Engineer: The target is a lysozyme inhibitor LprI family protein from Acinetobacter baumannii, possibly only one domain of it. The binder is a nanobody, and both chains are numbered sequentially as shown.
Target sequence: MNECYKKEVQKSDKKIMQVYTNYKNTLSANEQKNLLEVQRSWISYKMKQCNFEVASYGTIAGQLHAQCMINMNNRRINELKYMQDCGLESSSNFCMNYRPA
Starting nanobody: QVQLVESGGGLVQAGGSLRLSCAASGFDFDTGYFWWYRQAPGKEREWVAAILGDGGITWYADSVKGRFTISRDNAKNTVYLQMNSLKPEDTAVYYCNVLAGLRGGLGGEYWGQGTQVTVSA

Folding the sequences together gives this model.
């Protein structure tokens, strides 16, 4: 029971990595290198942000941290899918400029 | 207290191999995101490889892809970097880094003290 949230985070991490890989594979070699650097930075931000959110008063809550990690993954998945769809269907980058918040 | 201790560095001829180890304690090892970085004299520290989650997700810098393999042994709380086909350009101090969640221990970003790798021509 108390290990369920670890497995949920691992499943979520696998999902975002698949979505990232799908997008990466549509890009040129130079764009793939740049996307990798972006995604690496985003993963560092995710961990630091979730640590900050659950540690500001000394509370250690595994489920709250896991929820944060999964929620951040889900938002990033939407961003990655949007960027992939924009690149495949648009002849311009205007769709990137109007992406949802 | 979180500790990361690197070992396995040394002097090796170009084309040779080394295996670095990062022994970890003081946090829930299974949830940590681990990175290897390196820093050559006069250069900025650069990331080399990463391993996330249960070890099924790995990334590599282009300069080492195909030559280096990151892995983890959860039973020993240890992350490894297998370095093959070493080049003089790989000469650096190699650092283990963890992004540890607050779950099951002390959260935060932690660094080891580093291990020197020297590759002679």
């Amino acid at each position: 029971m108390n290990e369920c949230y670890k497995k949920e985070v691992q499943k979520s991490d696998k999902k975002i990595m698949q979505v990232y890989t799908n997008y990466k594979n549509t890009l040129s070699a130079n764009e793939q290198k740049n996307l990798l650097e972006v995604q690496r930075s985003w993963i560092s931000y995710k961990m630091k942000q979730c640590n900050f959110e659950v540690a500001s008063y000394g509370t250690i809550a595994g489920q709250l941290h896991a929820q944060c990690m999964i929620n951040m993954n889900n938002r990033r998945i939407n961003e990655l899918k949007y960027m992939q769809d924009c690149g495949l269907e648009s002849s311009s980058n205007f769709c990137m400029n109007y992406r949802p918040a | 207290q979180v500790q990361l201790v690197e070992s396995g560095g040394g002097l090796v001829q170009a084309g040779g191999s080394l295996r670095l180890s990062c022994a970890a304690s003081g946090f829930d090892f299974d949830t940590g995101y681990f990175w290897w970085y390196r820093q050559a004299p006069g250069k900025e520290r650069e990331w080399v490889a990463a391993i996330l989650g249960d070890g099924g997700i790995t990334w590599y810098a282009d300069s080492v892809k195909g030559r280096f393999t990151i892995s983890r042994d959860n039973a020993k709380n240890t992350v490894y970097l297998q370095m093959n086909s070493l080049k003089p350009e790989d000469t650096a101090v190699y650092y283990c880094n963890v992004l540890a969640g607050l779950r099951g221990g002390l959260g935060g970003e932690y660094w080891g003290q580093g291990t020197q790798v020297t590759v002679s021509a």
How does the starting design sit?

Analyst: It lies across a largely helical surface, using all three CDR loops. In CDR1, the binder's Asp28 forms a salt bridge with target Lys6, and Tyr33 hydrogen-bonds to target Asp13 and Lys46 while resting on Ile43, Lys46, Met47 and Met69. In CDR2, Ile57 and Trp59 cover a patch around target Met17. In CDR3, Leu99 meets Ser44 and Met47, Ala100 makes a backbone hydrogen bond to Asn51, Leu102 lies against Asn51, Val54 and Ala55, Arg103 reaches Tyr5, Gly62 and His65, and Glu109 pairs with Lys48.

Engineer: How firm is any of this?

Analyst: Structures and binding changes alike are computed predictions; none of them is a measurement. Each mutant is compared with the parent sequence, the best design so far, and its mutations are kept only if it is predicted to be better.

Engineer: Suppose p.Tyr33Arg + p.Leu52Gln were present. Would this binder become a poorer binder of the target?

Analyst: Yes, a much poorer one is predicted. Tyr33 sits amid target Asp13, Ile43, Lys46, Met47 and Met69, whereas Leu52 in CDR2 only grazes Ile43. With both changed, the model cannot place the complex reliably, so there are no new contacts to read. Arginine does bring positive charge close to Lys46, a likely handicap, but the two mutations are not separated here. The parent stays as it was.

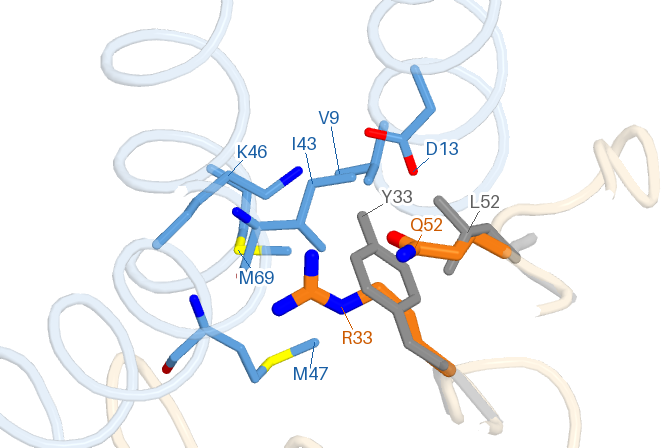
Close-up of p.Tyr33Arg + p.Leu52Gln laid onto the earlier design's pose, old side chains gray, new ones orange, and target residues, including Asp13, Lys46 and Met47, blue. These views use one predicted model apiece and draw its polar contacts as dashes; the text counts only contacts that most of the models share.

Engineer: Does p.Tyr33Phe leave binding unchanged?

Analyst: No, binding is predicted to go down, and by a large margin. This mutation removes only the tyrosine's hydroxyl and keeps the ring. Phenylalanine cannot make the side-chain hydrogen bonds to target Asp13 and Lys46, which probably matters, though again the model finds no dependable pose to inspect. Tyr33 stays.

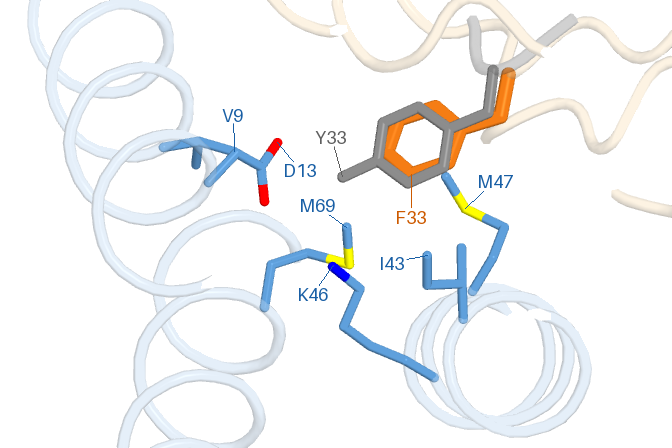
Close-up of p.Tyr33Phe with target residues Asp13, Ile43, Lys46, Met47 and Met69.

Engineer: Quick sanity check on p.Gly101Tyr: gain, loss, or wash?

Analyst: A predicted loss. Gly101, in CDR3, has only glancing contact with target Met47, Asn51 and His65. Tyr101 gains plenty: it lies against Val9, Met47 and Met69 and hydrogen-bonds to Asp13. But the binder shifts, and Tyr33 loses its hydrogen bond to Lys46, Leu99 its contact with Ser44, and Ala100 its backbone bond to Asn51. The likely reason is size: a bulky ring where there was no side chain displaces its neighbors. Gly101 is retained.

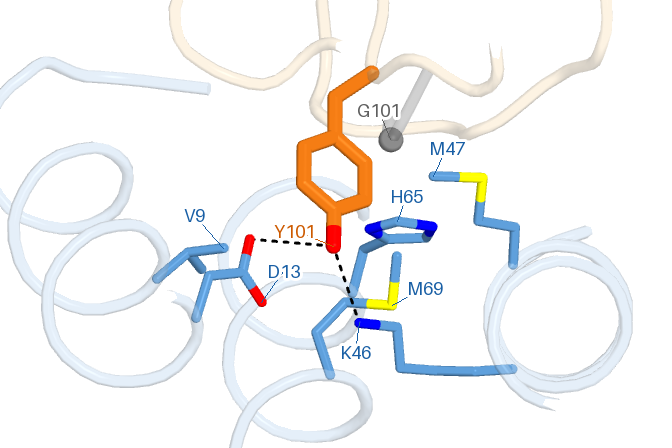
Close-up of p.Gly101Tyr, the old binder laid onto the new pose, with target residues Asp13, Lys46, Met47 and Met69.

Engineer: Suppose p.Arg103Lys + p.Gly107Ile were present. Would this binder become a poorer binder of the target?

Analyst: Yes, a poorer one is predicted. Arg103 touches target Tyr5, Gly62 and His65; Lys103 holds on to nothing steadily. Ile107 adds contacts with Lys48 and Asn51, where glycine merely brushed Asn51, while Leu102 loses Ala55. The lost contacts at 103 may outweigh the new ones at 107, but the pair can't be untangled. Neither mutation is carried forward.

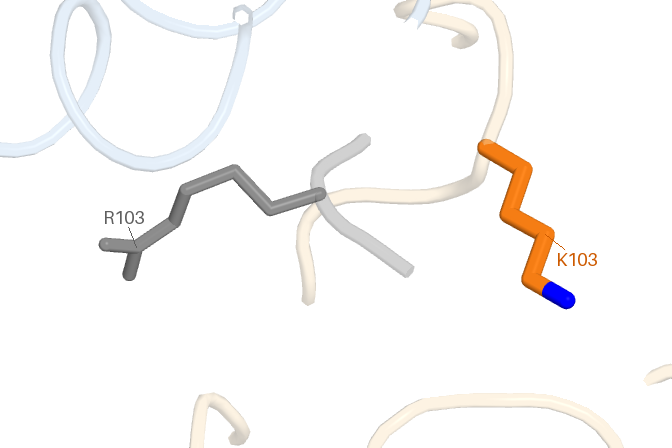
Close-up of p.Arg103Lys, the old binder laid onto the new pose, with no target residue close enough to be drawn.

Engineer: Does p.Leu99Tyr + p.Gly105Ser leave binding unchanged?

Analyst: No, binding is predicted to go down. Leu99 rests on target Ser44 and Met47. Tyr99 keeps both, adds Lys48 and hydrogen-bonds to Ser44; Ser105 just skims Asn51 and Ala55. The cost appears elsewhere as the pose moves: Tyr33 loses Ile43 and its hydrogen bond to Lys46, and Trp35 loses Arg40. The larger side chain at 99 may be what pushes the binder over, though Ser105 could contribute. The parent is unchanged.

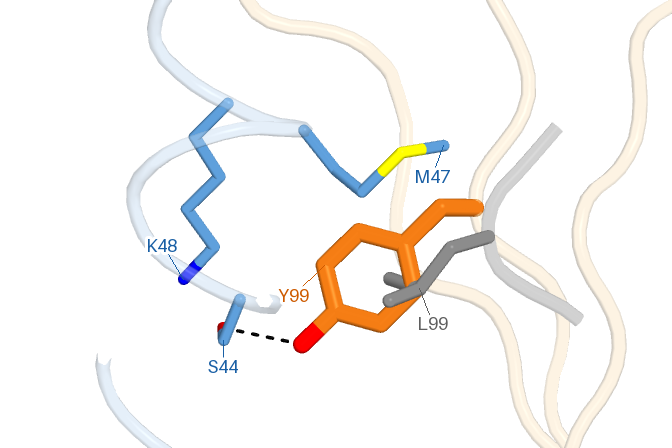
Close-up of p.Leu99Tyr with target residues Ser44, Met47 and Lys48.

Engineer: Quick sanity check on p.Leu99Pro: gain, loss, or wash?

Analyst: Loss, by prediction. Pro99 still meets target Ser44 but gives up Met47. The pose shifts too: Asp28 drops its salt bridge with Lys6, and Leu102 leaves Val54 and Ala55, while Leu52 gains Met17 and Ala100 gains Met47. Proline is smaller and more rigid than leucine, which may explain both the lost contact and the movement. Leu99 remains.

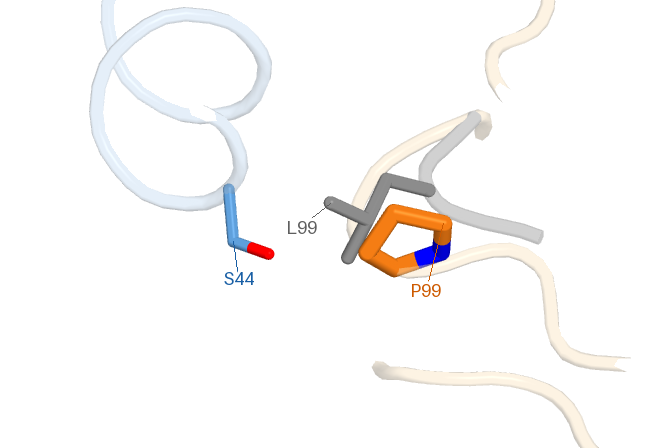
Close-up of p.Leu99Pro, the old binder laid onto the new pose, with target residue Ser44.

Engineer: Suppose p.Leu102Pro were present. Would this binder become a poorer binder of the target?

Analyst: No, a better one is predicted. Leu102, in CDR3, lies against target Asn51, Val54 and Ala55. Pro102 trades all three for His65, and neighboring Arg103 loses Gly62. Counted by contacts, that looks like a step back, so they don't explain the gain. Proline's rigidity might hold the loop in a favorable shape, but that is a guess. Pro102 joins the parent sequence.

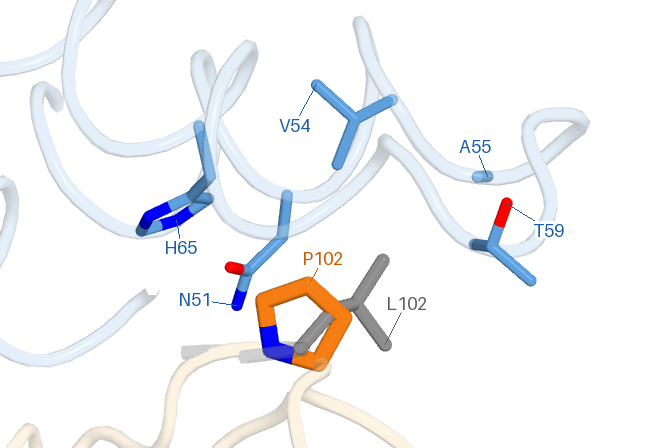
Close-up of p.Leu102Pro with target residues Asn51, Val54, Ala55 and His65.

Engineer: With Pro102 in place, does p.Asp30Arg + p.Trp59Leu leave binding unchanged?

Analyst: Yes, roughly unchanged, according to the prediction. Asp30, in CDR1, has a salt bridge with target Lys6 but also sits near Glu3, which shares its negative charge; Arg30 makes no lasting contact. In CDR2, Trp59 spans Met17, Tyr20, Leu36, Gln39, Arg40 and Ile43, and Leu59 keeps only Met17 and Leu36. Leu52 picks up Ile43. With so much given up, the contacts don't show why binding holds. The parent keeps Asp30 and Trp59.

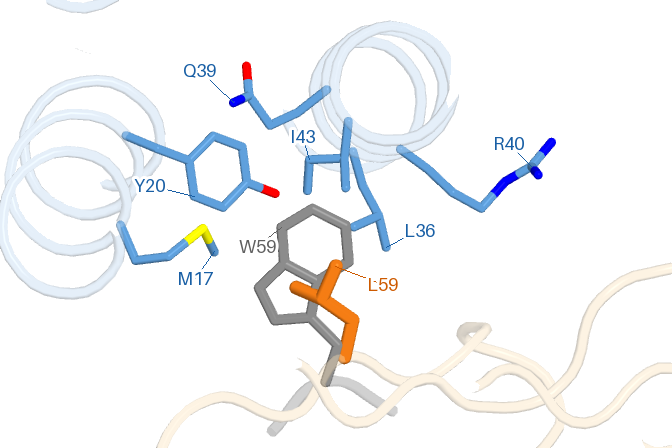
Close-up of p.Trp59Leu with target residues Met17, Tyr20, Leu36, Gln39, Arg40 and Ile43.

Engineer: Quick sanity check on p.Leu99Thr + p.Glu109Asp: gain, loss, or wash?

Analyst: Loss is the prediction. Thr99 keeps target Met47 but loses Ser44. Asp109, one carbon shorter than glutamate, still pairs with Lys48. Elsewhere, Tyr33 no longer rests on Lys46, and Asp54 in CDR2 lets go of Gln10. Threonine's smaller, more polar side chain probably suits Met47 less well than leucine, but the mutations came together. Both are dropped.

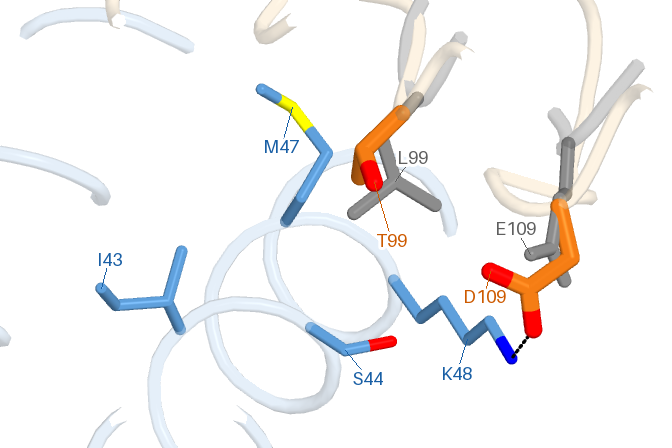
Close-up of p.Leu99Thr + p.Glu109Asp with target residues Ile43, Ser44, Met47 and Lys48.

Engineer: Suppose p.Asp54Glu + p.Arg103Ile were present. Would this binder become a poorer binder of the target?

Analyst: No, one about as good as before is predicted. Glu54 loses Asp54's contact with target Gln10 and ends up near Glu3, where like charges repel. In the parent, Arg103 sits near Lys6, also an unfavorable pairing of like charges; Ile103 removes that and settles against Met1 and Gly62. Perhaps the two effects offset each other. The parent is not updated.

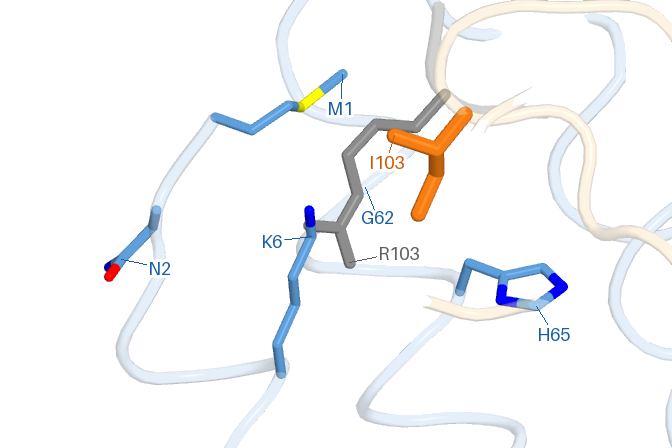
Close-up of p.Arg103Ile with target residues Met1, Lys6, Gly62 and His65.

Engineer: Does p.Ala100Leu leave binding unchanged?

Analyst: No, binding is predicted to go down. The hydrogen bond to target Asn51 survives, since it comes from the binder's backbone. The longer side chain earns no contact of its own, however, and Tyr33 loses its packing against Lys46. The binder's Lys65 also comes near target Lys24, a like-charge pairing. Leucine's extra bulk may simply be unhelpful here. Ala100 is kept.

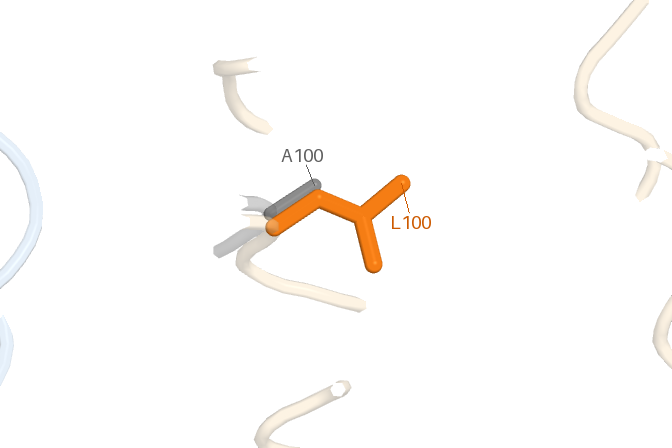
Close-up of p.Ala100Leu, with no target residue close enough to be drawn.

Engineer: Quick sanity check on p.Tyr33Leu + p.Arg103Phe: gain, loss, or wash?

Analyst: A loss is predicted. Leu33 holds only target Met47, without the hydrogen bonds to Asp13 and Lys46 or the contacts with Ile43 and Met69. Phe103 sits against Gly62, and Asp54 loses Gln10. Leucine lacks both the ring and the hydroxyl, a likely part of the problem, though the mutant doesn't isolate it. Tyr33 and Arg103 stay.

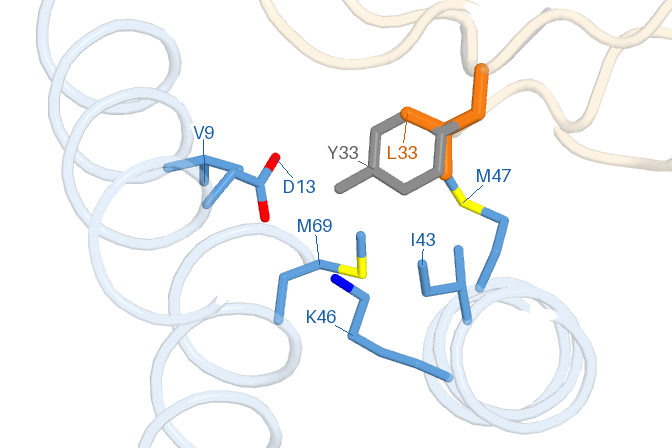
Close-up of p.Tyr33Leu with target residues Asp13, Ile43, Lys46, Met47 and Met69.

Engineer: Suppose p.Leu99Gly were present. Would this binder become a poorer binder of the target?

Analyst: Yes, a poorer one is predicted. Gly99 has no side chain to cover target Ser44 and Met47, and only a faint touch on Met47 remains. Losing leucine's greasy surface is the probable reason, and no second mutation clouds the reading. The parent retains Leu99.

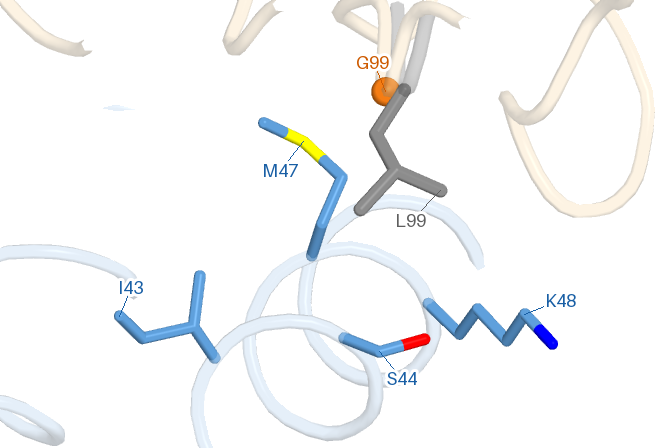
Close-up of p.Leu99Gly with target residues Ile43, Ser44, Met47 and Lys48.

Engineer: Does p.Tyr33Trp leave binding unchanged?

Analyst: No, binding is predicted to go down sharply. Tryptophan is aromatic but larger, and it lacks tyrosine's hydroxyl. Once more the model offers no trustworthy pose, so the fate of the contacts with target Asp13 and Lys46 can't be read directly. A poor fit in size and the missing hydroxyl are both plausible causes. Tyr33 is kept.

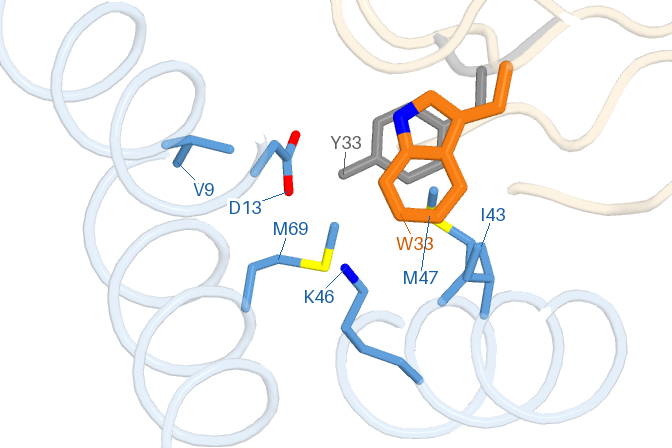
Close-up of p.Tyr33Trp with target residues Asp13, Ile43, Lys46, Met47 and Met69.

Engineer: Quick sanity check on p.Asp30Lys + p.Gly101Tyr: gain, loss, or wash?

Analyst: Loss, and a large one, in the prediction. Lys30 replaces the partner of target Lys6 with a second positive charge, and Tyr101 again puts bulk where Gly101 had none. Either could hurt, but the complex isn't placed confidently, so the damage can't be assigned. The parent sequence stands.

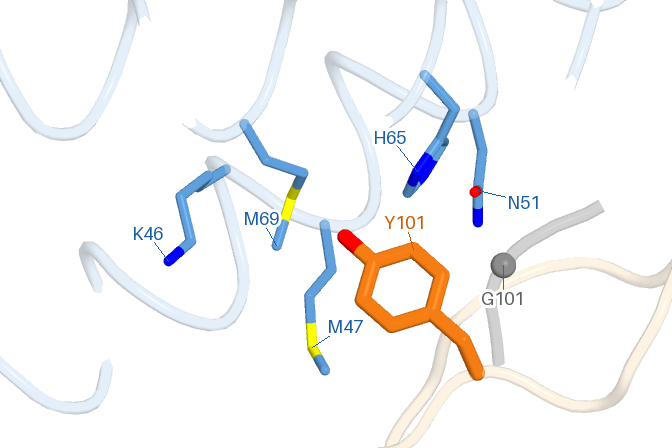
Close-up of p.Gly101Tyr with target residues Lys46, Met47, Asn51, His65 and Met69.

Engineer: Suppose p.Asp54Tyr + p.Arg103Tyr were present. Would this binder become a poorer binder of the target?

Analyst: No, a better one is predicted. Arg103 was sitting near target Lys6, positive beside positive. Tyr103 instead rests on Tyr5 and Gly62 and hydrogen-bonds to His65. Tyr54 has only slight contact with Gln10, less than Asp54 had. The visible new contacts are therefore at 103, where an uncharged aromatic plausibly fits better, but the pair was never split. Both mutations enter the parent, alongside Pro102.

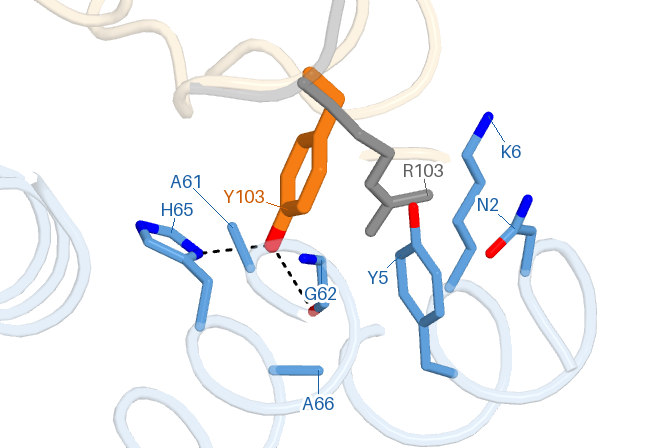
Close-up of p.Arg103Tyr with target residues Tyr5, Lys6, Gly62 and His65.

Engineer: On that updated parent, does p.Ile57Ser + p.Gly101Leu leave binding unchanged?

Analyst: No, binding is predicted to go down by a wide margin. Ile57 covers target Asp13, Lys14 and Met17; Ser57 keeps only Met17. Leu101 gains Asn51 and Val54, yet Asp28 loses its salt bridge with Lys6, Thr31 also leaves Lys6, and Pro102 leaves His65. Serine is small and polar, so it probably covers this patch less well, but Leu101 may share the blame. Neither is adopted.

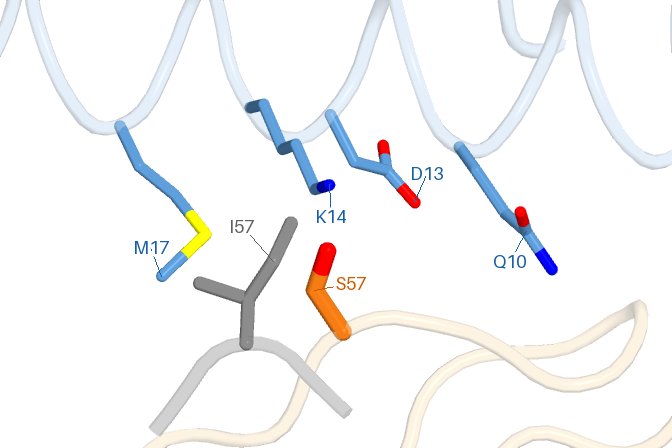
Close-up of p.Ile57Ser with target residues Gln10, Asp13, Lys14 and Met17.

Engineer: Quick sanity check on p.Trp59Thr + p.Ala100Asn: gain, loss, or wash?

Analyst: Predicted loss. Trp59 spreads over target Met17, Tyr20, Gln39, Arg40 and Ile43, while Thr59 has little more than a brush with Met17. Asn100 preserves the backbone hydrogen bond to Asn51. The lost aromatic surface at 59 is the likelier cause, though Asn100 isn't cleared. Trp59 and Ala100 remain.

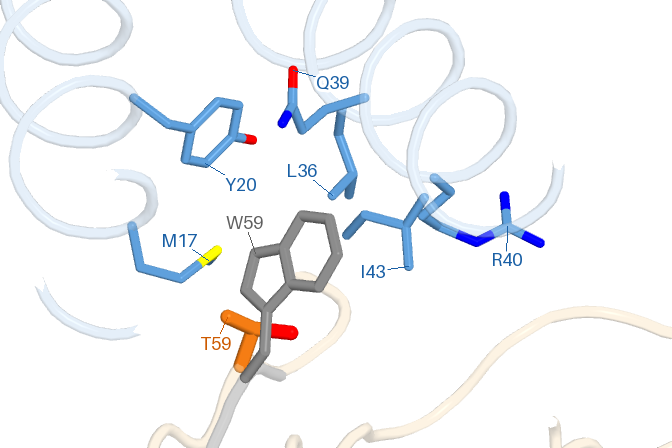
Close-up of p.Trp59Thr with target residues Met17, Tyr20, Leu36, Gln39, Arg40 and Ile43.

Engineer: Suppose p.Asp28Tyr + p.Tyr33Val were present. Would this binder become a poorer binder of the target?

Analyst: Yes, a poorer one is predicted. Tyr28 gives up the salt bridge with target Lys6 and finds no stable replacement. Val33 keeps Met47 alone, losing both hydrogen bonds. Tyr54 gains Val9 and a backbone hydrogen bond to Gln10, and Leu52 gains Asp13, but Tyr103 loses Tyr5. Losing charge pairing and hydrogen bonds together probably costs more than those gains return; the shares are unknown. The parent is unchanged.

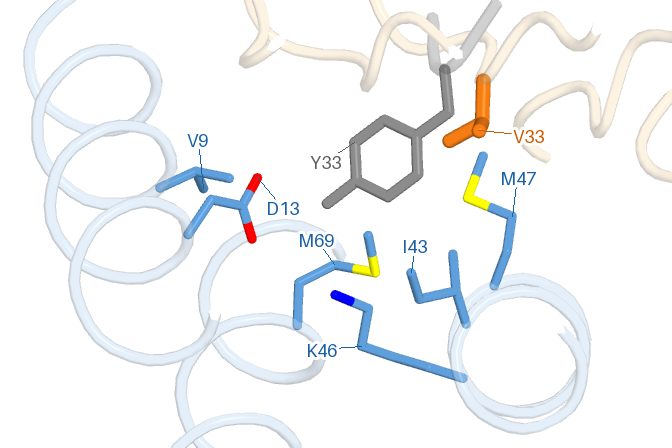
Close-up of p.Tyr33Val with target residues Asp13, Ile43, Lys46, Met47 and Met69.

Engineer: Which design is the overall best?

Analyst: The parent carrying p.Asp54Tyr + p.Leu102Pro + p.Arg103Tyr. It is predicted to bind far better than the starting design, with moderate confidence in its interface.
Final nanobody: QVQLVESGGGLVQAGGSLRLSCAASGFDFDTGYFWWYRQAPGKEREWVAAILGYGGITWYADSVKGRFTISRDNAKNTVYLQMNSLKPEDTAVYYCNVLAGPYGGLGGEYWGQGTQVTVSA

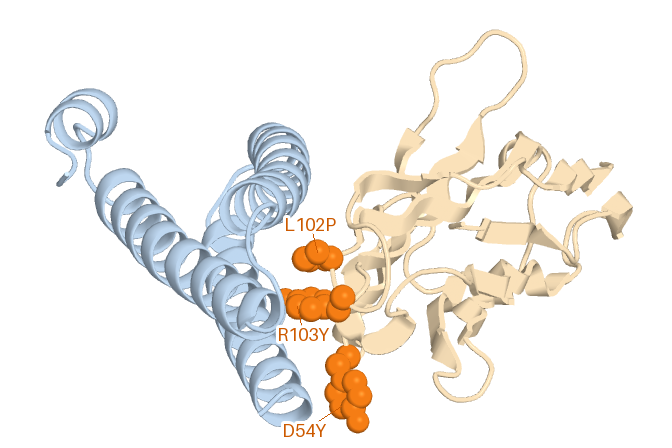
The whole final complex, target pale blue and binder pale orange, with side chains that differ from the start as orange spheres.

Engineer: So what does this target want from a binder?

Analyst: The predictions most clearly favor tyrosine at 33, beside target Asp13, Lys46 and Met47. Every replacement tried scores worse, and phenylalanine and tryptophan fail on their own, so an aromatic ring without that hydroxyl isn't enough.

At 99, they favor a mid-sized greasy side chain against Ser44 and Met47. Glycine and proline lose out alone; tyrosine and threonine do so only in pairs. Keep 100 small, since leucine alone hurts, and let its backbone reach Asn51. Avoid bulk at 101: tyrosine alone is worse, and both pairs that fill this position do badly.

Proline at 102 is favored on its own, for reasons the contacts leave open. At 103, tyrosine suits the area around Tyr5, Gly62 and His65, although its benefit was seen only together with Tyr54.

In CDR2, broad greasy cover from Ile57 and Trp59 over the Met17 patch looks useful. The evidence is softer there: both were changed only in pairs, and one pair with leucine at 59 held steady.

Finally, the target's lysines invite acidic partners: Asp28 and Asp30 for Lys6, Glu109 for Lys48. Adding positive charge near them looks unwise on chemical grounds, but arginine at 30 was tolerated in one pair, so treat that as a leaning rather than a rule.